# A minibinder against MepB

The binder covered a stretch of MepB, a protein from Bacilli, where strands carrying aromatic and other nonpolar side chains meet lysine-rich loops and a helix.

Target sequence: MKSLDQITQLVGTKSLKNLNYELQNADYEGCTFQIGETTFRSRLAKLTPKKKGYFVAFWEKDANNQNIAFQLNNSPDKLIIVIDDDQQKGQFIIPKDELRKRHVLTDTNKVGKMAMRVYPSWIKDLNSSAQKTQAWQCQYFVDVKDDDLTEKINVLYSLK

Starting binder, 92 residues: GEEVLKELLNEAQDQFMSGLLELYANYSVEEVAPKVDPLIEETVAALEEKFKQALDENDPNIAQVIEEFREYAEKMARLLKEQMEEEEEEEQ

In the starting model, binder helix 1 lay against target F55 and W59. Helix 3 ran along target V111 to M114 and ended near target N127 and S129. All structures and binding changes here were computed, not measured. Each candidate was made from the best design so far and compared with it, and edits always name binder residues.

## The two ends of the interface

Y24F+Y27W+E90K left predicted affinity about the same. Binder positions 27 and 90 kept their backbone hydrogen bonds to target K51 and S129, and such bonds need no particular side chain. The new lysine packed on target S129 but also brought a like charge close to target K113. The starting design was retained.

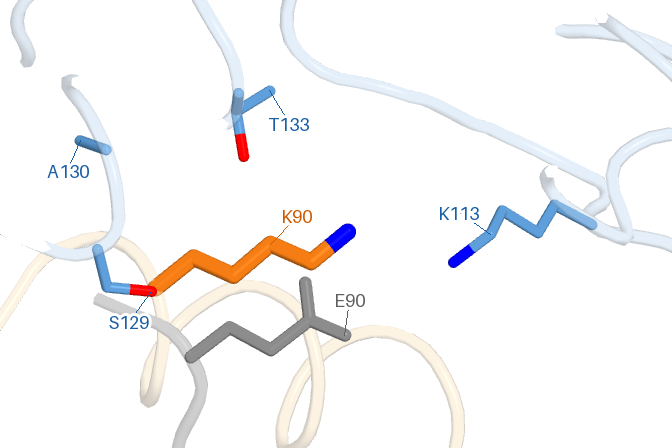
Binder edit E90K near target K113, S129, A130 and T133, with the old side chain gray, the new one orange and target residues blue. Dashes in these pictures mark polar contacts in a single prediction; a bond that most other predictions lack is treated as absent in the text.

Q83H+E91D ranked far lower. Binder Q83 had hydrogen-bonded to the backbone of target G112 and M114, whereas histidine bonded to that of A115. The shorter aspartate at 91 lost the bond to target Y119, and binder M17 came off target M114. Either edit could have been responsible.

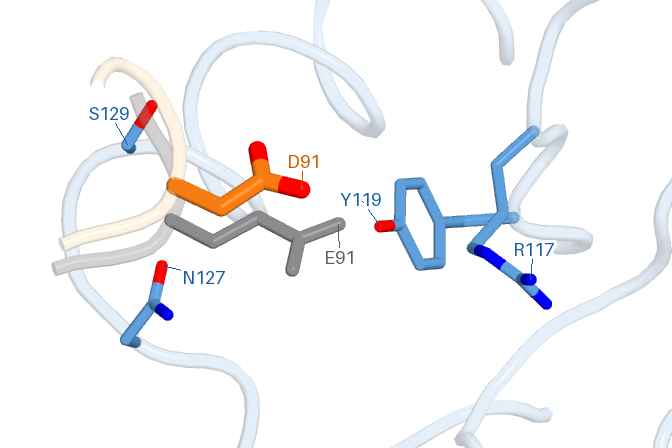
E91D with target R117, Y119, N127 and S129.

## Around target W59 and N67

Predicted affinity fell sharply with N10S+D14S+M76N. Neither serine held a steady contact, so packing on target N65 and W59, a salt bridge to K61 and a hydrogen bond to N67 disappeared. Binder N76 bonded to target N67 but left M114. A polar amide is a poor partner for methionine, although the three edits were not separated.

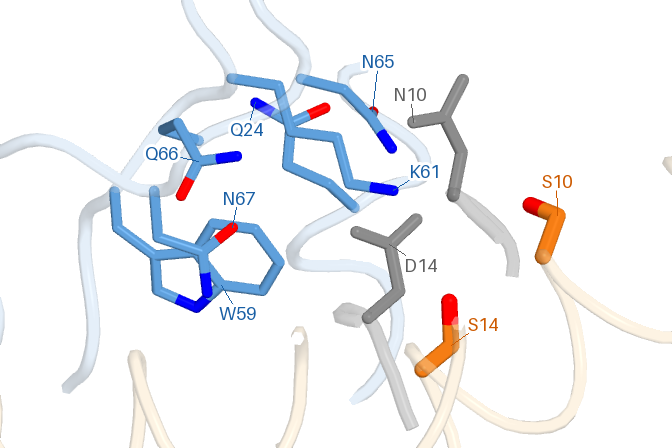
D14S and N10S with target W59, K61, N65 and N67.

M17F+L21I ranked about level with the start. The larger binder F17 kept target W59 and M114 and also reached N67, while I21 exchanged target F55 for Y28 and A57. Binder M76 shifted off target M114, so the packing seems to have been rearranged without net benefit.

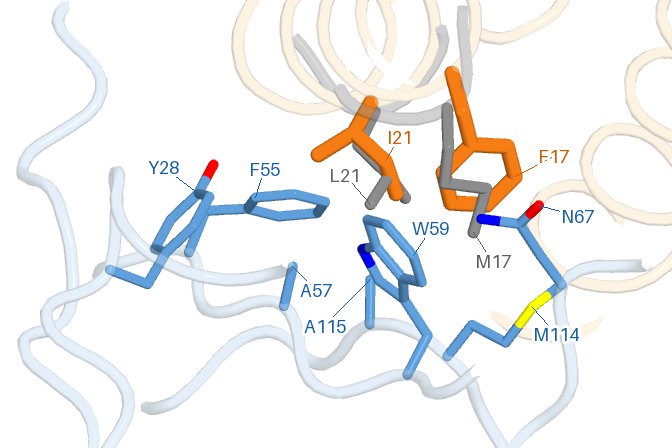
L21I and M17F with target Y28, F55, A57, W59, N67 and M114.

Little changed in predicted affinity with D14N+Y72T+E90S. Neutral binder N14 still packed on target W59 and replaced the salt bridge to K61 with a hydrogen bond. The small threonine at 72 lost tyrosine's contacts with target N67, while S90 kept the backbone bond to target S129. Neither the charge at 14 nor the ring at 72 appeared essential.

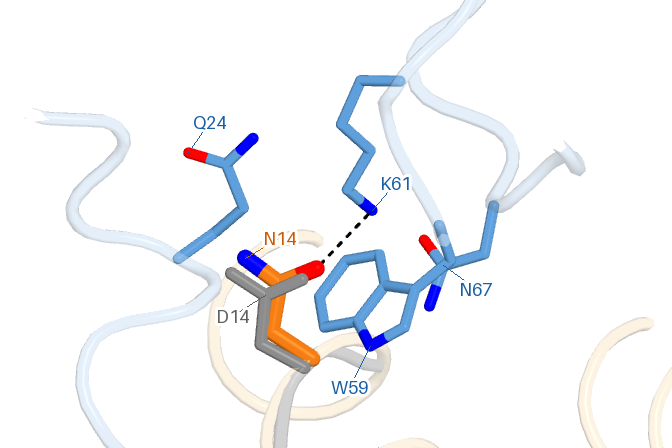
D14N with target Q24, W59, K61 and N67.

M17A+N58D+Y72S also ranked alongside the start. Alanine at 17 still touched target W59 but no longer reached M114, and serine at 72 only grazed target Q66. Binder position 58 had no steady contact in either form. New hydrogen bonds from binder N10 to target K61 and from binder D14 to target W59 may have compensated.

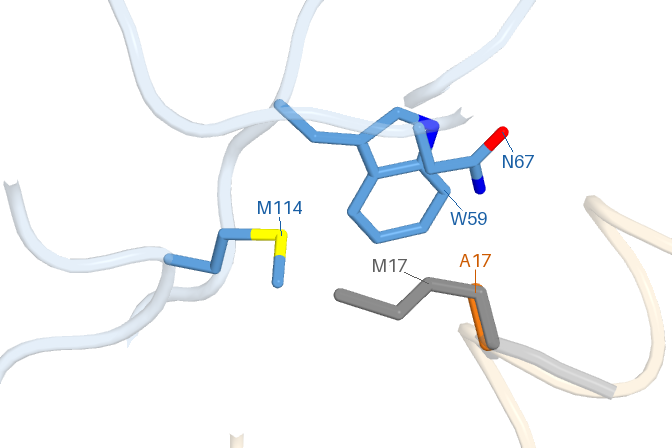
M17A with target W59, N67 and M114.

L21V+E91T had no clear effect on predicted binding. Binder V21 packed on target Y28, A57 and W59 as well as F55, and T91 packed on target Y119 instead of hydrogen-bonding to it. Meanwhile binder M17 and M76 both lost target M114, perhaps cancelling any gain.

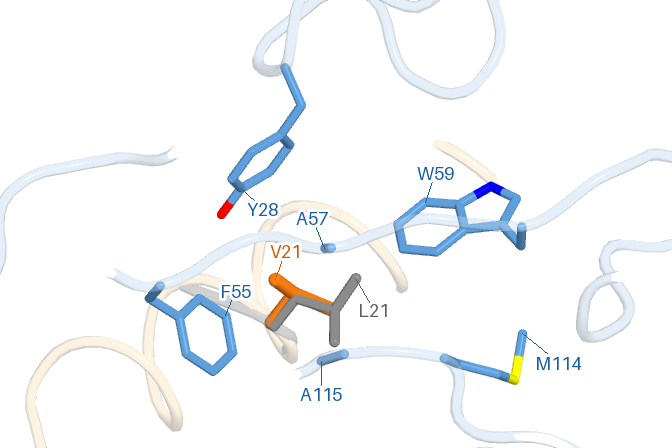
L21V with target Y28, F55, A57 and W59.

## Helix 3 along target M114 and R117

M76F+E87L was predicted to improve binding and became the best design so far. Phenylalanine packed on target M114 as methionine had, plausibly offering a broader, more rigid nonpolar face. Like the glutamate before it, binder L87 made only marginal contact with target R117. Elsewhere, binder M84 gained packing on target A115 and binder E91 formed a salt bridge with target R117. The share of each edit is unknown.

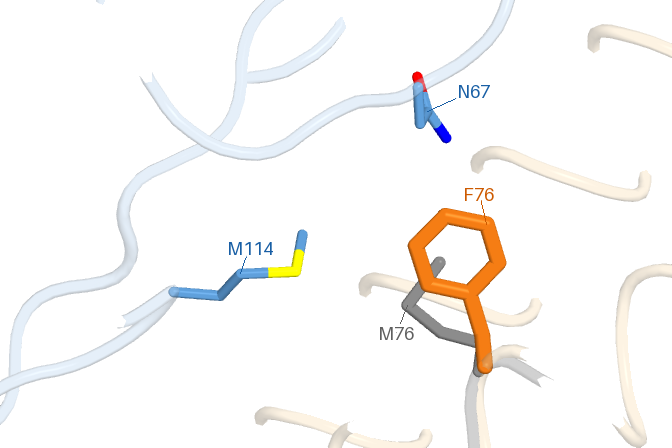
M76F with target N67 and M114.

On this new background, D14S+E91Q left the ranking essentially unchanged. Binder S14 hydrogen-bonded to target K61 and N67, standing in for aspartate, and Q91 gave up the salt bridge to target R117 but kept its backbone bond to N127. This suggests that D14S alone did not explain the earlier fall.

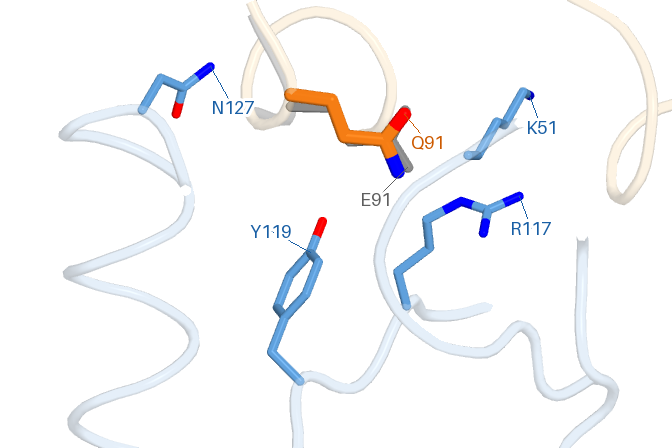
E91Q with target K51, R117, Y119 and N127.

Y24V+S28N+Q83H ranked much worse. Binder V24 added packing on target F55, and position 28 remained at the fringe of target K51. Histidine at 83 again bonded to the backbone of target A115 instead of G112 and M114, and binder L80 lost target M114. The repeated pattern suggests that the ring could not reproduce the fit of glutamine's flexible amide.

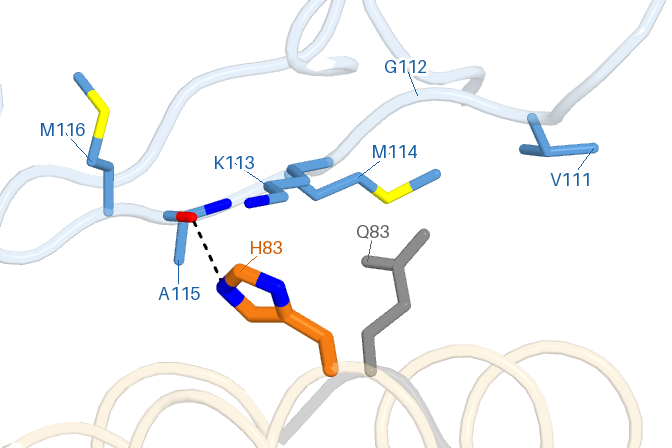
Q83H with target G112, K113, M114 and A115.

Predicted affinity was far lower with Y72A+Q83Y+E86M. Tyrosine at 83 packed on target K113 but made no hydrogen bonds to the loop, and binder L79 and L80 lost target V111 and M114. Binder A72 and M86 gave up the bond to target N67 and the salt bridge to K110, respectively. Both of those had been lost before without penalty, which points toward position 83.

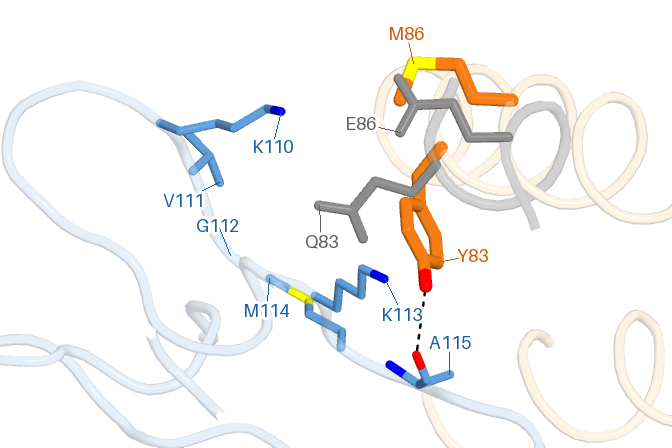
Q83Y and E86M with target K110, G112, K113 and M114.

## Target F55 and the flanking polar patches

L21M+Y24H+L87K was predicted to impair binding. The longer binder M21 added target F55 and M114 to its packing, while H24 packed on F55 but lost the backbone bond to target K51. Binder K87 found no steady partner, and binder E91 lost its salt bridge to target R117. A positive charge near that arginine may have been unfavorable.

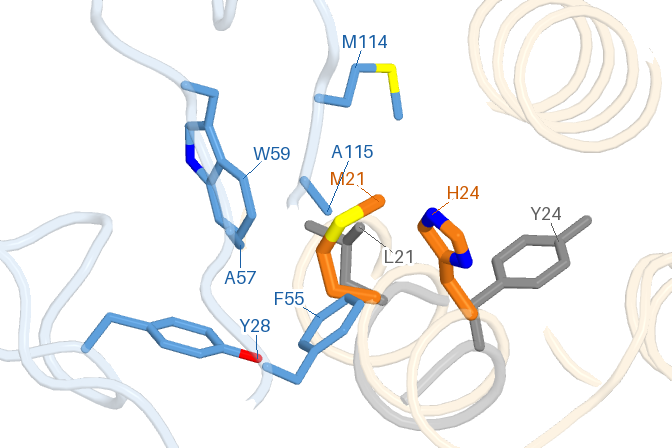
L21M and Y24H with target Y28, F55, A57, W59 and M114.

E90N+E91I ranked lower. The binder's backbone bonds to target S129 and N127 faded to marginal contacts, and isoleucine could not keep the salt bridge to target R117. Since removing that charge with glutamine had been tolerated, loosening of the helix end is the likelier explanation.

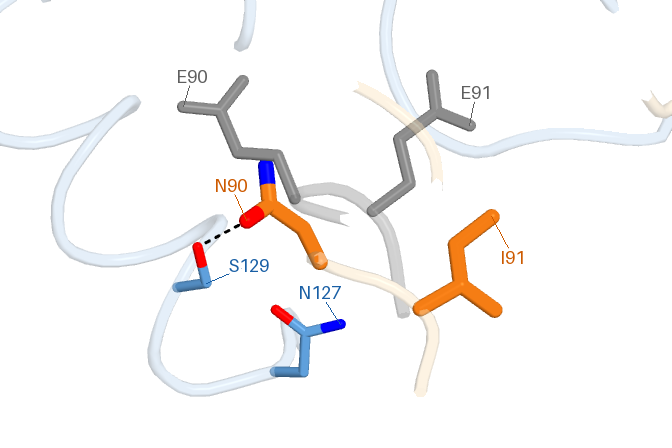
E91I and E90N near target N127 and S129, with the old binder laid onto the new pose.

With D14S+S18N, predicted affinity held steady. Binder S14 kept a hydrogen bond to target K61 but none to N67. Binder N18 reached the backbone of target Q24, which serine had only brushed, and binder N10 also bonded to target K61. This polar patch seemed to accept several arrangements equally well.

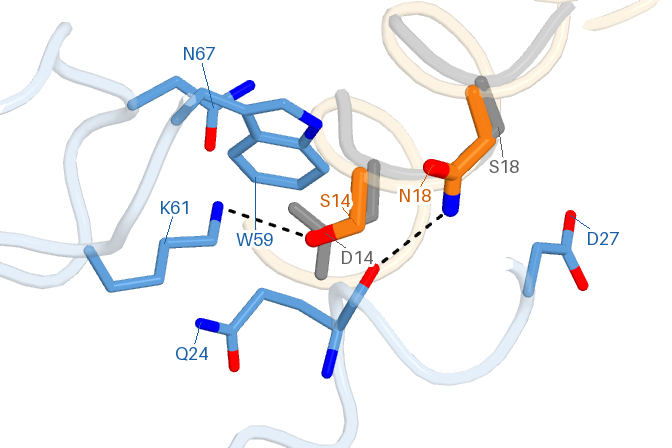
D14S and S18N with target Q24, D27, W59, K61 and N67.

## Target M114 and its neighbors

Predicted affinity fell with N10Y+Q83M+E90Y. Binder Y10 traded a hydrogen bond to target Q66 for packing on N65, and Y90 kept the backbone bond to target S129. Methionine at 83 packed on target K113 and M114 but lacks the amide that had bonded to the loop backbone. Binder M17 and F76 also lost target M114, consistent with Q83 helping to seat the surrounding nonpolar residues.

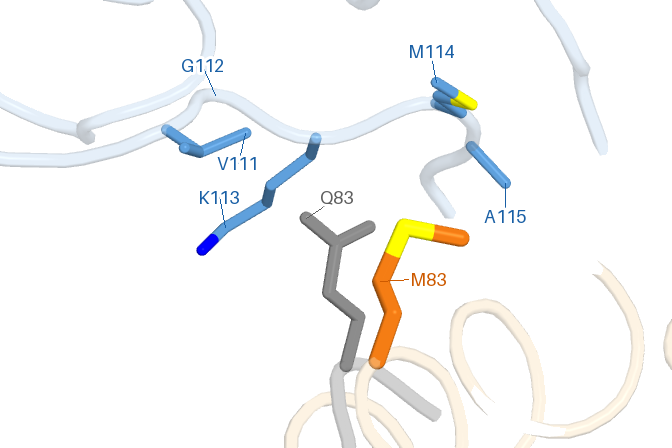
Q83M with target G112, K113, M114 and A115.

M17L+Y27L+E91Q ranked higher, and all three edits were carried forward. Binder L17 kept target W59 and M114 and added N67, while L27 preserved the backbone bond to target K51. Binder Q91 exchanged the salt bridge to target R117 for hydrogen bonds to Y119 and the K52 backbone, and binder L87 now packed on target M116. E91Q had brought no gain alongside D14S, so the benefit may have depended on the combination.

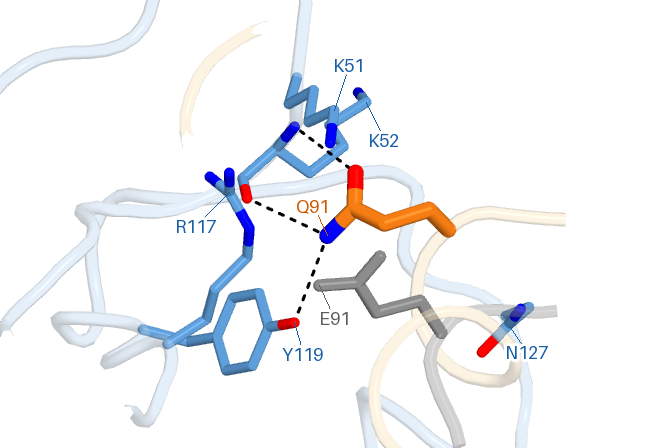
E91Q with target K51, K52, R117, Y119 and N127.

## The rim at target K46, K51 and K61

D14G+E22S+E85K ranked about the same as the new best design so far. Glycine at 14 and serine at 22 removed the salt bridges to target K61 and K46, and binder position 85 still had no steady contact. New contacts from binder K6 and N10 to target N64 and N65 may have offset this, or the bridges may have contributed little.

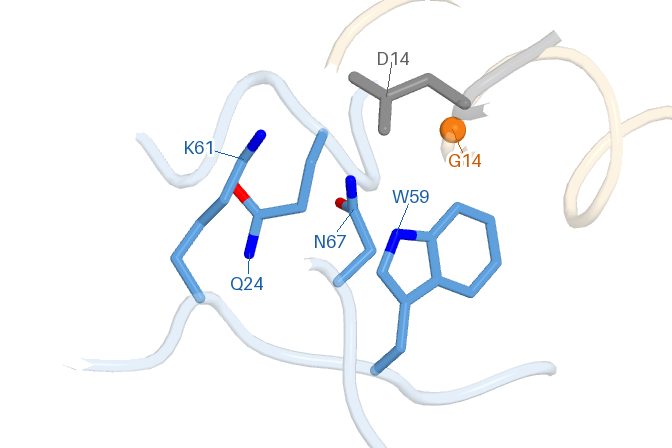
D14G with target Q24, W59, K61 and N67.

Y24W+Q92N made no appreciable difference to predicted affinity. Binder positions 24 and 92 bonded to target K51 and N127 through their own backbones both before and after the edits. A new salt bridge from binder E88 to target K51 brought no evident gain, and the edits were not kept.

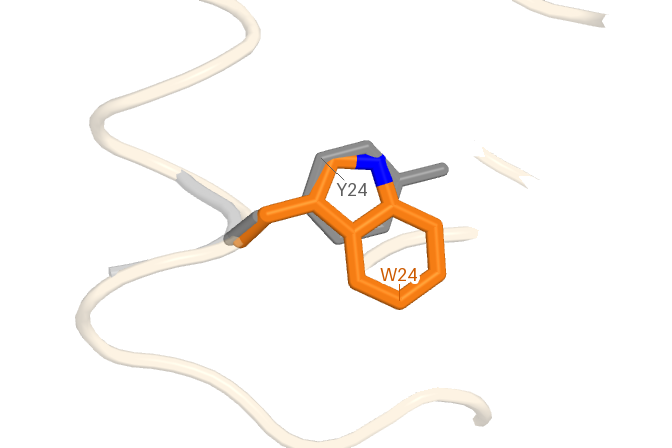
Y24W, with no target residue close enough to be drawn.

## What the predictions favor on MepB

The best design overall carried M17L+Y27L+M76F+E87L+E91Q. It ranked far higher than the start, and its interface was predicted with confidence.

Final binder: GEEVLKELLNEAQDQFLSGLLELYANLSVEEVAPKVDPLIEETVAALEEKFKQALDENDPNIAQVIEEFREYAEKFARLLKEQMEELEEEQQ

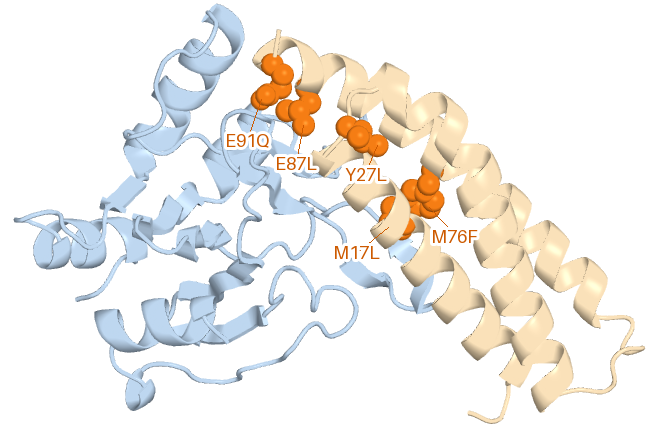
The final complex, with the target pale blue, the binder pale orange and side chains that differ from the start as orange spheres.

The predictions favor glutamine at binder position 83, bonded to the backbone of target G112 and M114. Every candidate with histidine, tyrosine or methionine there ranked lower, though each carried other edits. Around it they favor nonpolar side chains: L17, F76 and L80 on target M114, L79 on target V111, and L87 on target M116 and R117. Asparagine at 76 and lysine at 87 appeared only in lower-ranked candidates.

At the end of helix 3, the predictions favor staying close to target Y119 and N127, as binder E90 and Q91 did in the final model. Aspartate and isoleucine at 91 both accompanied falls in predicted affinity. On helix 1, leucine, isoleucine or valine at 21 suited the surface around target F55 and W59.

Binder positions 14, 22, 27 and 72 tolerated quite different side chains, and individual salt bridges appeared dispensable. The main things to avoid are trading the hydrogen bonds of Q83 for extra packing, uncovering target M114 without compensation, and loosening the end of helix 3.